The site on this target, a DUF433 domain-containing protein from Jiangella, mixes acidic and basic side chains with oily ones across loops and helices. A binder has to cover the oily surface while compensating any charged group it cuts off from water.

Target sequence: MCVCHPWHTEGVNGFDRITIEPGKMGGQPCIRGHRLTVEHLLRLIGAGWSLEQVQEEFPFIEAADLQQAIAYASFSVREFHLPVKQSA

Starting antibody Fv: VH: EVKLVESGGGLVKPGGSLKLSCAASGFKIRFYDESWVRQTPEKRLEWVVSIASFGSAFYLDSVKGRFTVSRDNARNILYLQMTSLRSEDTAMYFCARRGMYPGKNPEESDVWGAGTSVTVSS VL: DVLMTQTPLSLPVSLGDQASISCRSSQTLVTYEGDNDLDWFLQKPGQSPKLLIYKASNRFSGVPDRFSGSGSGTDFTLKISRVEAEDLGVYYCFQDYTDPFTFGGGTKLEIK

Structure prediction before any mutation:
């Protein structure tokens, strides 16, 4: 398994729409310095929101932001696998 | 339309506890950052805590470990559980919603309640 | 925490005067994309604070154009071109760039 390959989100590719800033949202990854985390954005999508619905509440969001948020999350999955638990 | 109504304030002795409630109407609190803000008798404003819509809460250092923010999404209520109260916690407590960009839906983007008074006195 | 220093603490004016209120932050409030996370609020007697200006220079909906915000980085100014009676109250600058959010100490705008 090549998970131990030196490729990871910080050292391989820049995500120019993903920011990490000390003291902002607990240092979580955010969209272009706005107080919207990658987690929050992806949870809205996972709850069935369309991009248009997201943009109604977060007008700064662009399609490229979502594409990068997904790509960023994809790299995270490669490095860390949480146990999947069946919901009751 | 969009409204926040605080309750649960009162007079309490130092070391005591109170639980504040903020009932929201006209929007679903689960999708917004929500906050408690207090105004001291000296008219200083302090942002006590913010809770992200799907995430963590960020507390003023002086209240960490003593105050806990929580939500009941089904009832659309934000809570502030306060324990180990001190005289410096005496203030008017406001519930507030911060929108990311208040220019889009201005009347729904930055909403404050009228406040509930907390007095901590022996 | 970001310290927000407002001057003056009290600003007596006559109706029709210009008014200018200064706010200085202990660190830059410039975001990744060049916005400034600095807001101005007005609190009238017996009311909760109301948003006037967001992102340093944008008037909130319904705010008259006699209000203007300016500045960048650490130095910000709120100006009222011609003060009216409904403008009286306490003005607060506010930052939500970094946690915890912090307010300035307030400036009371009052009639001479």
């Amino acid at each position: 398994m090549c998970v131990c390959h030196p490729w990871h989100t910080e050292g391989v590719n820049g995500f120019d729409r993903i920011t990490i800033e000390p003291g902002k949202m607990g240092g979580q990854p955010c969209i272009r310095g706005h107080r919207l985390t990658v987690e929050h954005l992806l949870r809205l999508i996972g709850a069935g929101w369309s991009l248009e619905q997201v943009q109604e509440e977060f007008p700064f969001i662009e399609a490229a932001d979502l594409q990068q948020a997904i790509a960023y999350a994809s790299f995270s999955v490669r490095e860390f696998h949480l146990p999947v638990k069946q919901s009751a | 339309e969009v409204k926040l109504v605080e309750s649960g304030g009162g007079l309490v002795k130092p070391g005591g506890s109170l639980k504040l409630s903020c009932a929201a109407s006209g929007f679903k609190i689960r999708f917004y950052d929500e906050s408690w803000v207090r105004q001291t008798p000296e008219k200083r404003l302090e942002w006590v805590v913010s809770i992200a819509s799907f995430g963590s809460a960020f507390y003023l250092d002086s209240v960490k470990g003593r105050f806990t923010v929580s939500r009941d999404n089904a009832r659309n209520i934000l809570y502030l559980q306060m324990t180990s109260l001190r005289s410096e916690d005496t203030a008017m407590y406001f519930c507030a919603r911060r929108g990311m960009y208040p220019g889009k839906n201005p009347e729904e983007s930055d909403v404050w309640g009228a406040g509930t008074s907390v007095t901590v006195s022996s | 925490d970001v310290l927000m220093t407002q001057t003056p603490l009290s600003l007596p004016v006559s109706l029709g005067d210009q008014a200018s209120i200064s706010c200085r932050s202990s660190q830059t409030l410039v975001t990744y994309e060049g916005d400034n996370d600095l807001d101005w609020f007005l609190q009238k007697p017996g009311q909760s604070p109301k948003l006037l200006i967001y992102k340093a220079s944008n008037r909130f909906s319904g705010v008259p154009d006699r209000f203007s915000g300016s500045g960048s980085g650490t130095d910000f100014t709120l100006k009222i071109s011609r003060v009216e009676a409904e403008d009286l109250g306490v003005y607060y600058c506010f930052q939500d760039y970094t946690d915890p959010f912090t307010f300035g100490g307030g400036t009371k705008l009052e009639i001479k």

Each effect reported here rests on a computed assessment of a predicted structure, not on measurement. HC and LC mark the antibody's heavy and light chains, each numbered sequentially. Every round is compared with the baseline, the best design so far.

## Round 1

HC F54, in CDR-H2, packs against target H40, R43 and L44. Does F to Y at position 54 help, hurt or leave predicted binding alone?

Result: It is neutral, and the baseline stays. Tyrosine keeps H40 and R43 but loses L44, suggesting that this contact matters little.

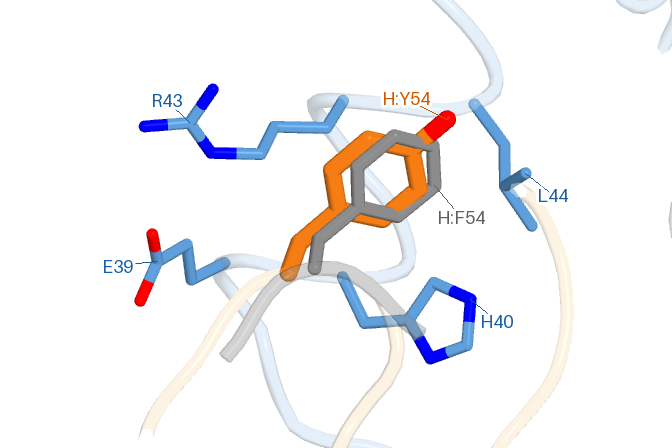
HC F54 to Y near target H40, R43 and L44, with the old side chain gray, the new one orange and target residues blue. Only one of the repeated predictions is pictured each time, with dashes for its possible hydrogen bonds; only those that persist from model to model count as bonds in the text.

## Round 2

HC F58 rests on target M25 and G26. LC E33 forms a salt bridge with target R32 and a hydrogen bond with H34. Could F to W at HC position 58, with E to G at LC position 33, boost predicted affinity?

Result: No, it falls sharply, and no reliable pose emerges. Tryptophan may crowd the target loop, while glycine cannot pair with arginine. Either could be responsible.

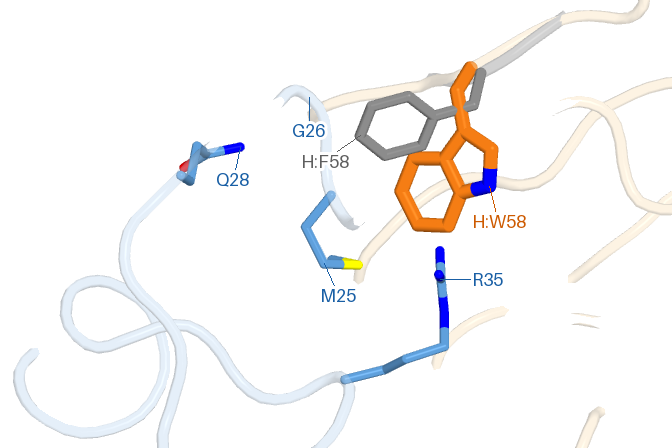
HC F58 to W, laid onto the earlier pose, with target M25, G26, Q28 and R35.

## Round 3

LC Y97, in CDR-L3, hydrogen-bonds to target E21 and lies against K24. With Y to W at position 97, is the variant predicted to bind less well?

Result: Yes, much less well. The complex cannot be modelled with confidence, perhaps because the larger double ring does not fit here.

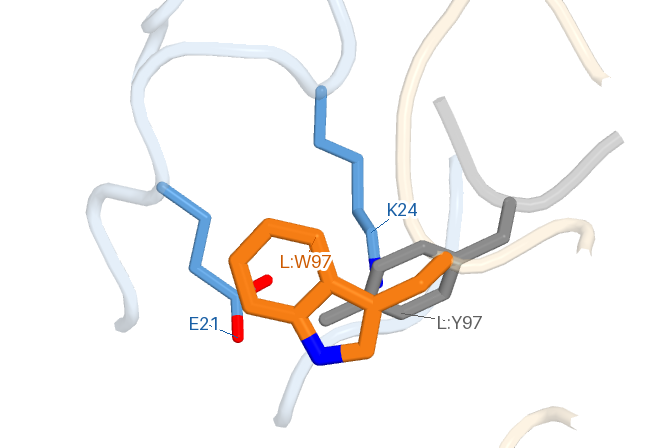
LC Y97 to W beside target E21 and K24.

## Round 4

LC D96 only grazes target R35. Would D to R at position 96 hurt the modelled grip?

Result: No, it should hold steady, and the baseline stays. Arginine also just brushes R35, while HC K104 gains contact with target E56. The position seems too peripheral for its charge to matter much.

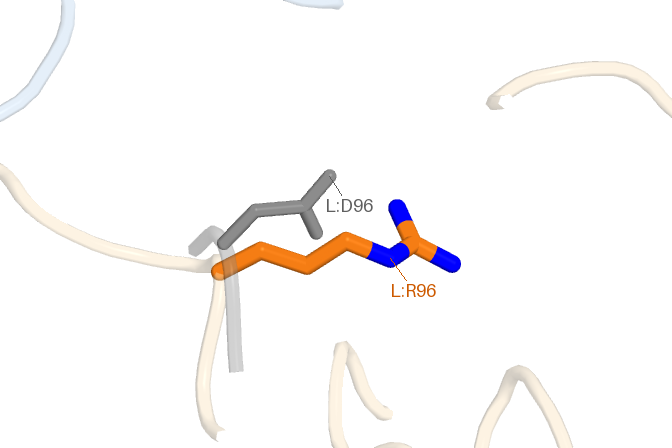
LC D96 to R, with no target residue close enough to draw.

## Round 5

HC F54 lies on target H40, R43 and L44, and HC M100, in CDR-H3, on R35 and F58. Do F to D at position 54 and M to P at position 100 reduce predicted affinity?

Result: No, they raise it, and both enter the baseline. Local contacts do not explain why: D54 sits near the like-charged target E39, and P100 has no steady partner. Elsewhere, HC K104 gains a salt bridge to target E56 and the HC F31 backbone bonds to H40, while LC Y97 loses its hold on E21 and K24. Proline may favor a useful loop shape, but neither replacement can be credited alone.

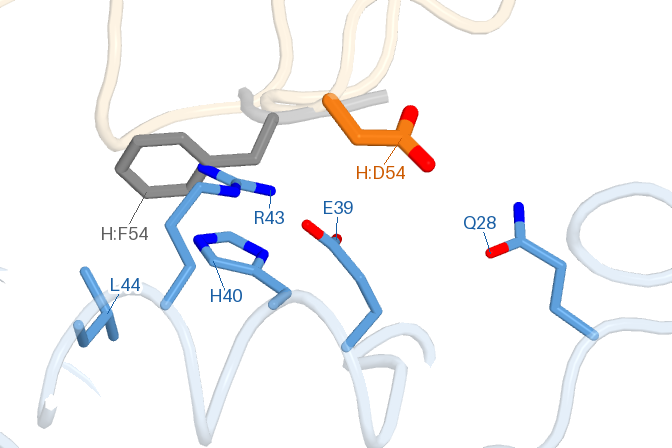
HC F54 to D among target E39, H40, R43 and L44.

## Round 6

HC K104 now meets target E56 through packing, a salt bridge and a backbone hydrogen bond. Is K to I at position 104 helpful, harmful or neutral for predicted binding?

Result: Very harmful. Isoleucine makes no lasting contact, probably because a short, branched, uncharged side chain cannot reach and pair with the glutamate.

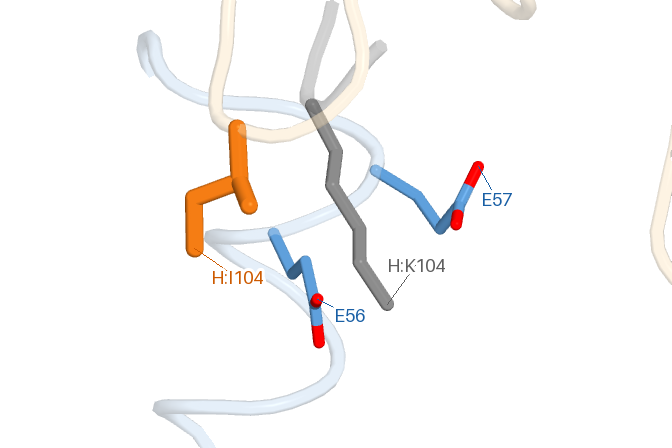
HC K104 to I near target E56 and E57.

## Round 7

HC F58 still covers target M25 and G26. Could F to H at position 58 strengthen predicted binding?

Result: No, it weakens greatly, with no dependable pose. Histidine is smaller and more polar, likely a poor match for methionine. Together with round 2, this hints that both the size and the oiliness of phenylalanine matter.

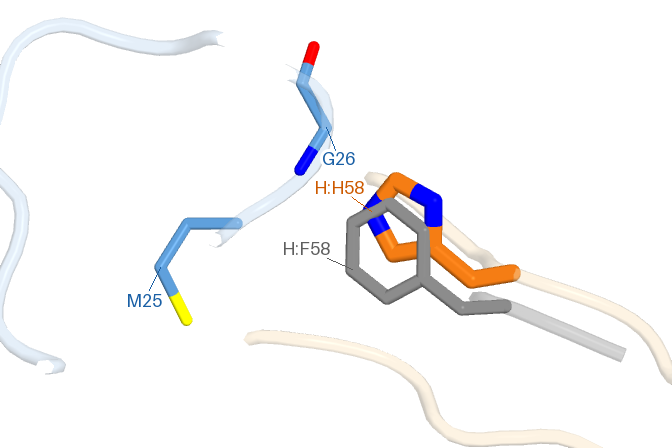
HC F58 to H beside target M25 and G26.

## Round 8

HC D54 lies near target E39, and LC E33 pairs with R32 and H34. With D to Y at HC position 54 and E to P at LC position 33, is binding expected to be weaker?

Result: Yes, it is weaker. Y54 packs against target R43, but P33 hardly reaches R32. New links from LC T31 to target E21 and K24, and from LC D37 to K24, do not make up the difference. The lost salt bridge is a plausible cause, though it is not isolated.

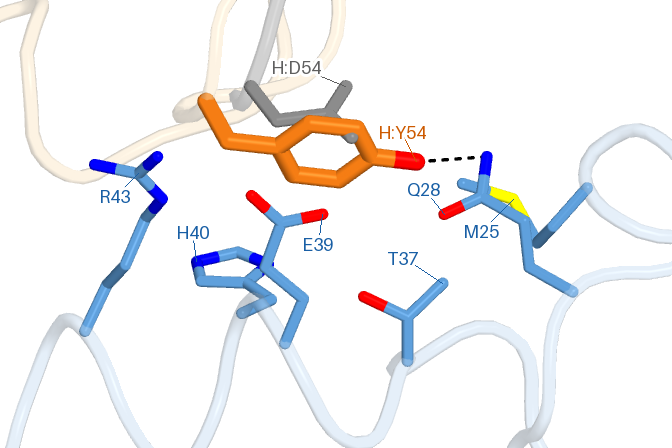
HC D54 to Y near target E39, H40 and R43.

## Round 9

HC K104 bridges to target E56, and LC E33 to R32. Would K to Y at HC position 104, with E to Q at LC position 33, loosen the modelled grip?

Result: Yes, severely, leaving no trustworthy pose. Both new side chains can hydrogen-bond, but neither is charged. Giving up two salt bridges probably costs too much.

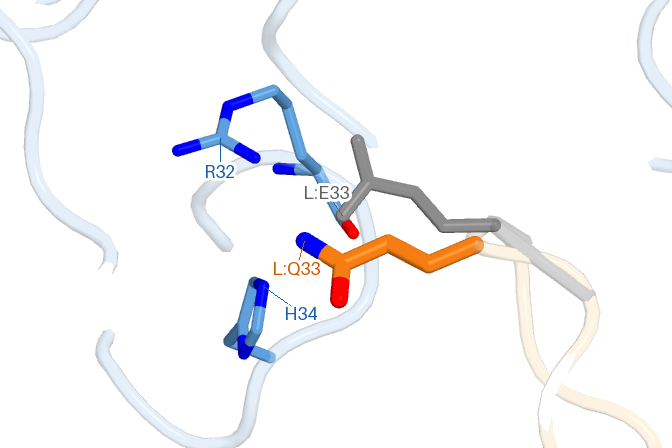
LC E33 to Q, laid onto the earlier pose, with target R32 and H34.

## Round 10

LC Y97 now makes only glancing contact with target K24 and R35. Does Y to K at position 97 lower predicted affinity?

Result: No, it raises it, and K97 joins the baseline. Its backbone hydrogen-bonds to target R35. HC P100 gains contact with target F60, and LC T98 trades a hydrogen bond to G23 for packing. Since the new bond uses the backbone, a flexible side chain may simply let the loop settle better than a bulky ring does.

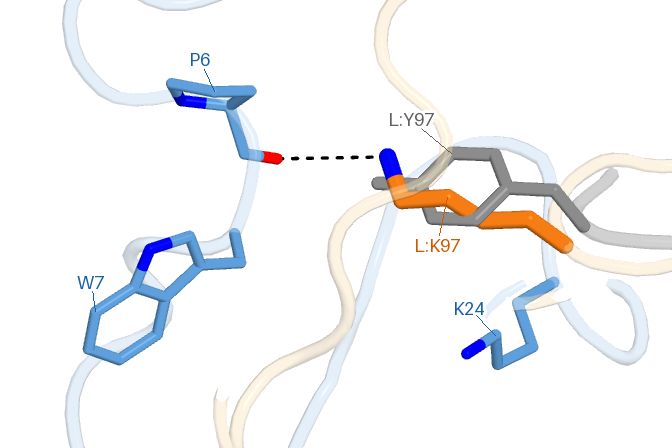
LC Y97 to K with target P6, W7 and K24.

## Round 11

HC Y101 packs against target H34, P59 and F60. How does Y to S at position 101 rate for predicted binding: better, worse or level?

Result: Much worse. Serine has no steady contact, the pose shifts, and HC F31 loses its contacts with target H40, L44 and A47. Serine keeps a hydroxyl, so the ring is probably what anchors this loop.

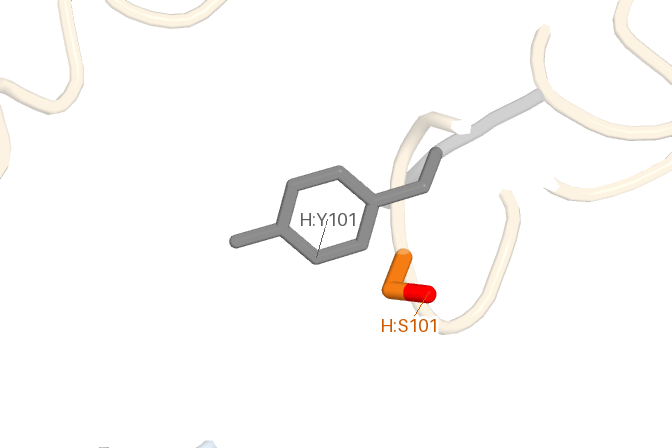
HC Y101 to S, with the old binder laid onto the new pose and no target residue close enough to draw.

## Round 12

LC T98 lies against target G23, and LC F101 against R35. Could T to D at position 98 and F to G at position 101 improve predicted binding?

Result: No, they reduce it. D98 only skims G23 and R35, G101 loses contact, and HC R98 ends up near the like-charged R35. Removing a ring from beside that arginine may be the cost, though the aspartate could contribute.

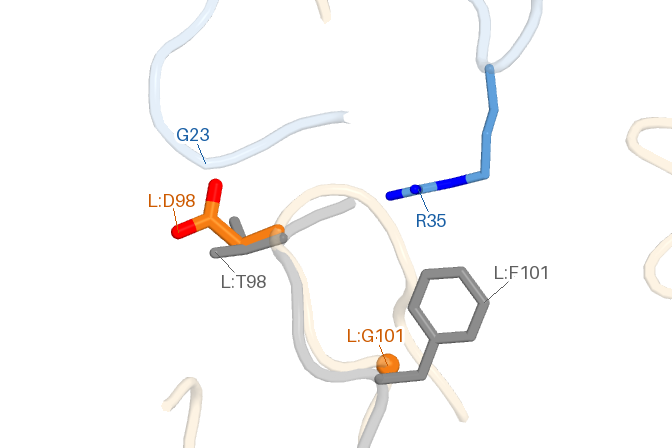
LC T98 to D and F101 to G near target G23 and R35.

## Round 13

HC P102 brushes target P59, and LC V30 has no steady target contact. With P to L at HC position 102 and V to T at LC position 30, is the variant predicted to bind less well?

Result: Yes, less well. Neither new residue holds the target, and HC P100 loses target F60. The contacts explain little, so the effect may come through loop shape.

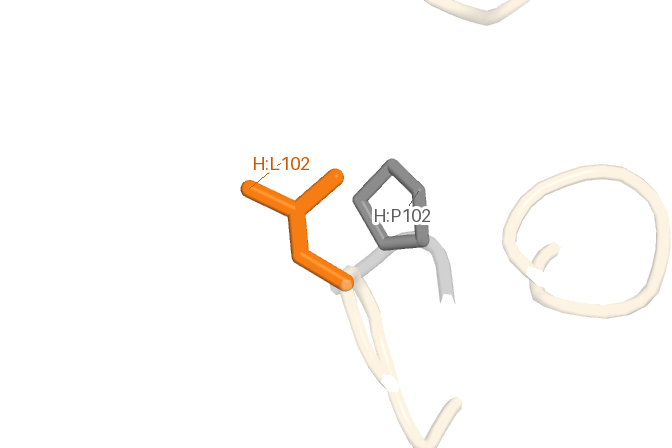
HC P102 to L, with the old binder laid onto the new pose and no target residue close enough to draw.

## Round 14

HC P102 grazes target P59. LC Y32 packs against target T19 and R32 and hydrogen-bonds to the D16 backbone. Would P to Y at HC position 102, with Y to W at LC position 32, hurt the modelled grip?

Result: Yes, greatly. Y102 finds no steady partner. W32 adds target T9 and G11 to its contacts but loses the D16 bond. Wider contact may not repay that bond, although Y102 could also be responsible.

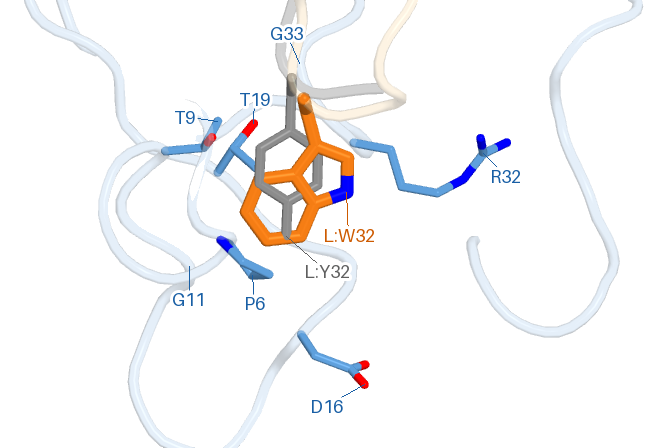
LC Y32 to W among target T9, G11, D16, T19 and R32.

## Round 15

HC I29, in CDR-H1, has no steady target contact, and HC P102 just reaches target P59. Do I to Y at position 29 and P to I at position 102 reduce predicted affinity?

Result: No, they raise it greatly, and both enter the baseline. The pose shifts and Y29 packs against target E56 and E57, while I102 makes no lasting contact. HC R30 gains target W49 and a backbone bond to E57. HC F31 trades its bond to H40 for packing and loses A47, and HC S53 loosens from H40. The closer engagement of CDR-H1 is a likely reason, but the two replacements cannot be separated.

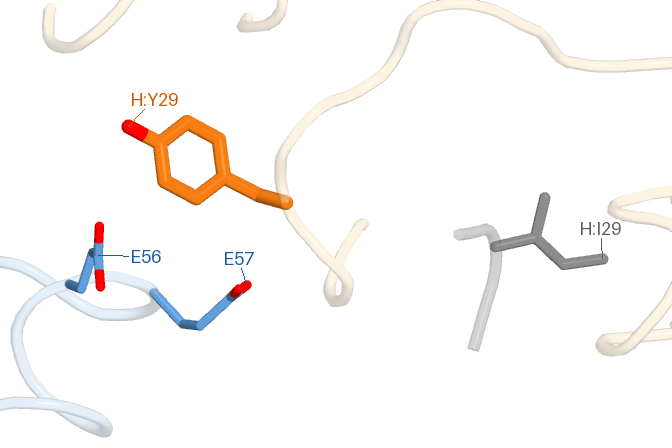
HC I29 to Y near target E56 and E57, with the old binder laid onto the new pose.

## Round 16

HC S53 lightly touches target R35, H40 and F58. LC D99 forms a salt bridge with R35 and hydrogen-bonds to the backbones of G23 and M25. Do S to G at HC position 53 and D to S at LC position 99 help, hurt or leave predicted binding level?

Result: They hurt badly. G53 loses contact and S99 merely grazes target P22. The pose shifts, undoing several CDR-H1 contacts, even as LC D96 takes up a bridge to R35. Losing the D99 network is the likelier cause, though glycine may contribute.

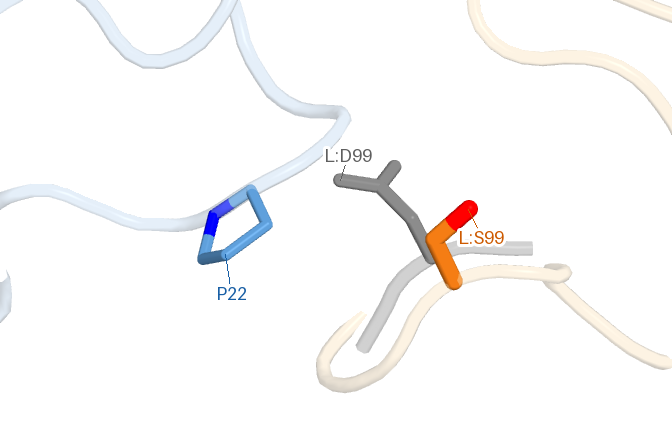
LC D99 to S near target P22, with the old binder laid onto the new pose.

## Round 17

HC K28 skims target E56. Could K to R at position 28 boost predicted affinity?

Result: No, it stays about level, and the baseline stands. Arginine makes no steady contact and HC Y29 loses E56, suggesting that this edge of the interface has some slack.

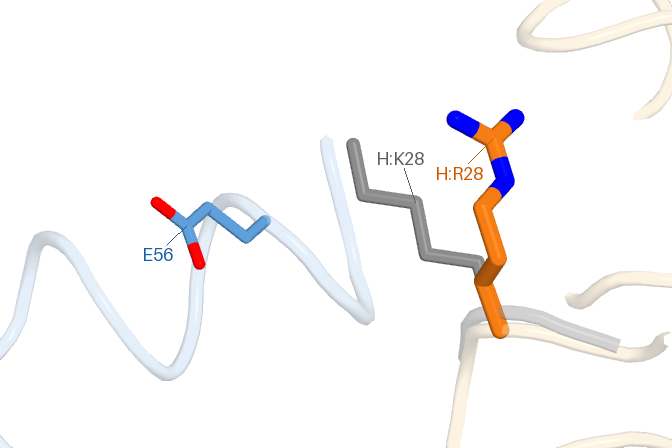
HC K28 to R near target E56.

## What the target wants

The best design comes from round 15 and is predicted to bind far better than the start. It carries HC Y29, D54, P100 and I102, plus LC K97.

Final sequence: VH: EVKLVESGGGLVKPGGSLKLSCAASGFKYRFYDESWVRQTPEKRLEWVVSIASDGSAFYLDSVKGRFTVSRDNARNILYLQMTSLRSEDTAMYFCARRGPYIGKNPEESDVWGAGTSVTVSS VL: DVLMTQTPLSLPVSLGDQASISCRSSQTLVTYEGDNDLDWFLQKPGQSPKLLIYKASNRFSGVPDRFSGSGSGTDFTLKISRVEAEDLGVYYCFQDKTDPFTFGGGTKLEIK

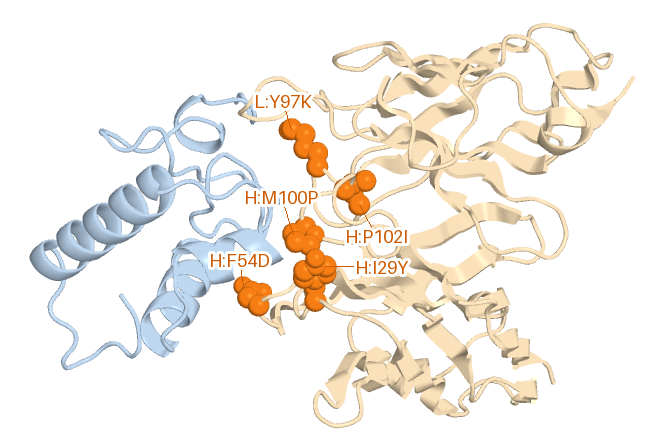
The final complex, with the target pale blue, the binder pale orange and side chains that differ from the start as orange spheres.

The predictions favor aromatic rings at HC F58, on target M25, and HC Y101, on target P59 and F60. In the final model, HC Y29, R30 and F31 together cover target H40, L44, W49, E56, E57 and F58. Lysine is favored at HC 104, although it ends up against target P59, so its earlier bridge to E56 may not be its whole role.

The target's arginines appear to want acidic partners: LC E33 for R32, and LC D99 and HC D33 for R35, which LC F101 also covers. LC Y32 adds packing and a bond to the target D16 backbone. Support here is less direct, since these positions are changed only in pairs or not at all.

The predictions argue against shrinking the ring at HC 101, making HC 58 more polar, putting tryptophan at LC 97, or removing the charge at HC 104 and probably at LC 33 and 99. Elsewhere, they favor flexible lysine at LC 97 and tolerate arginine at HC 28 or LC 96.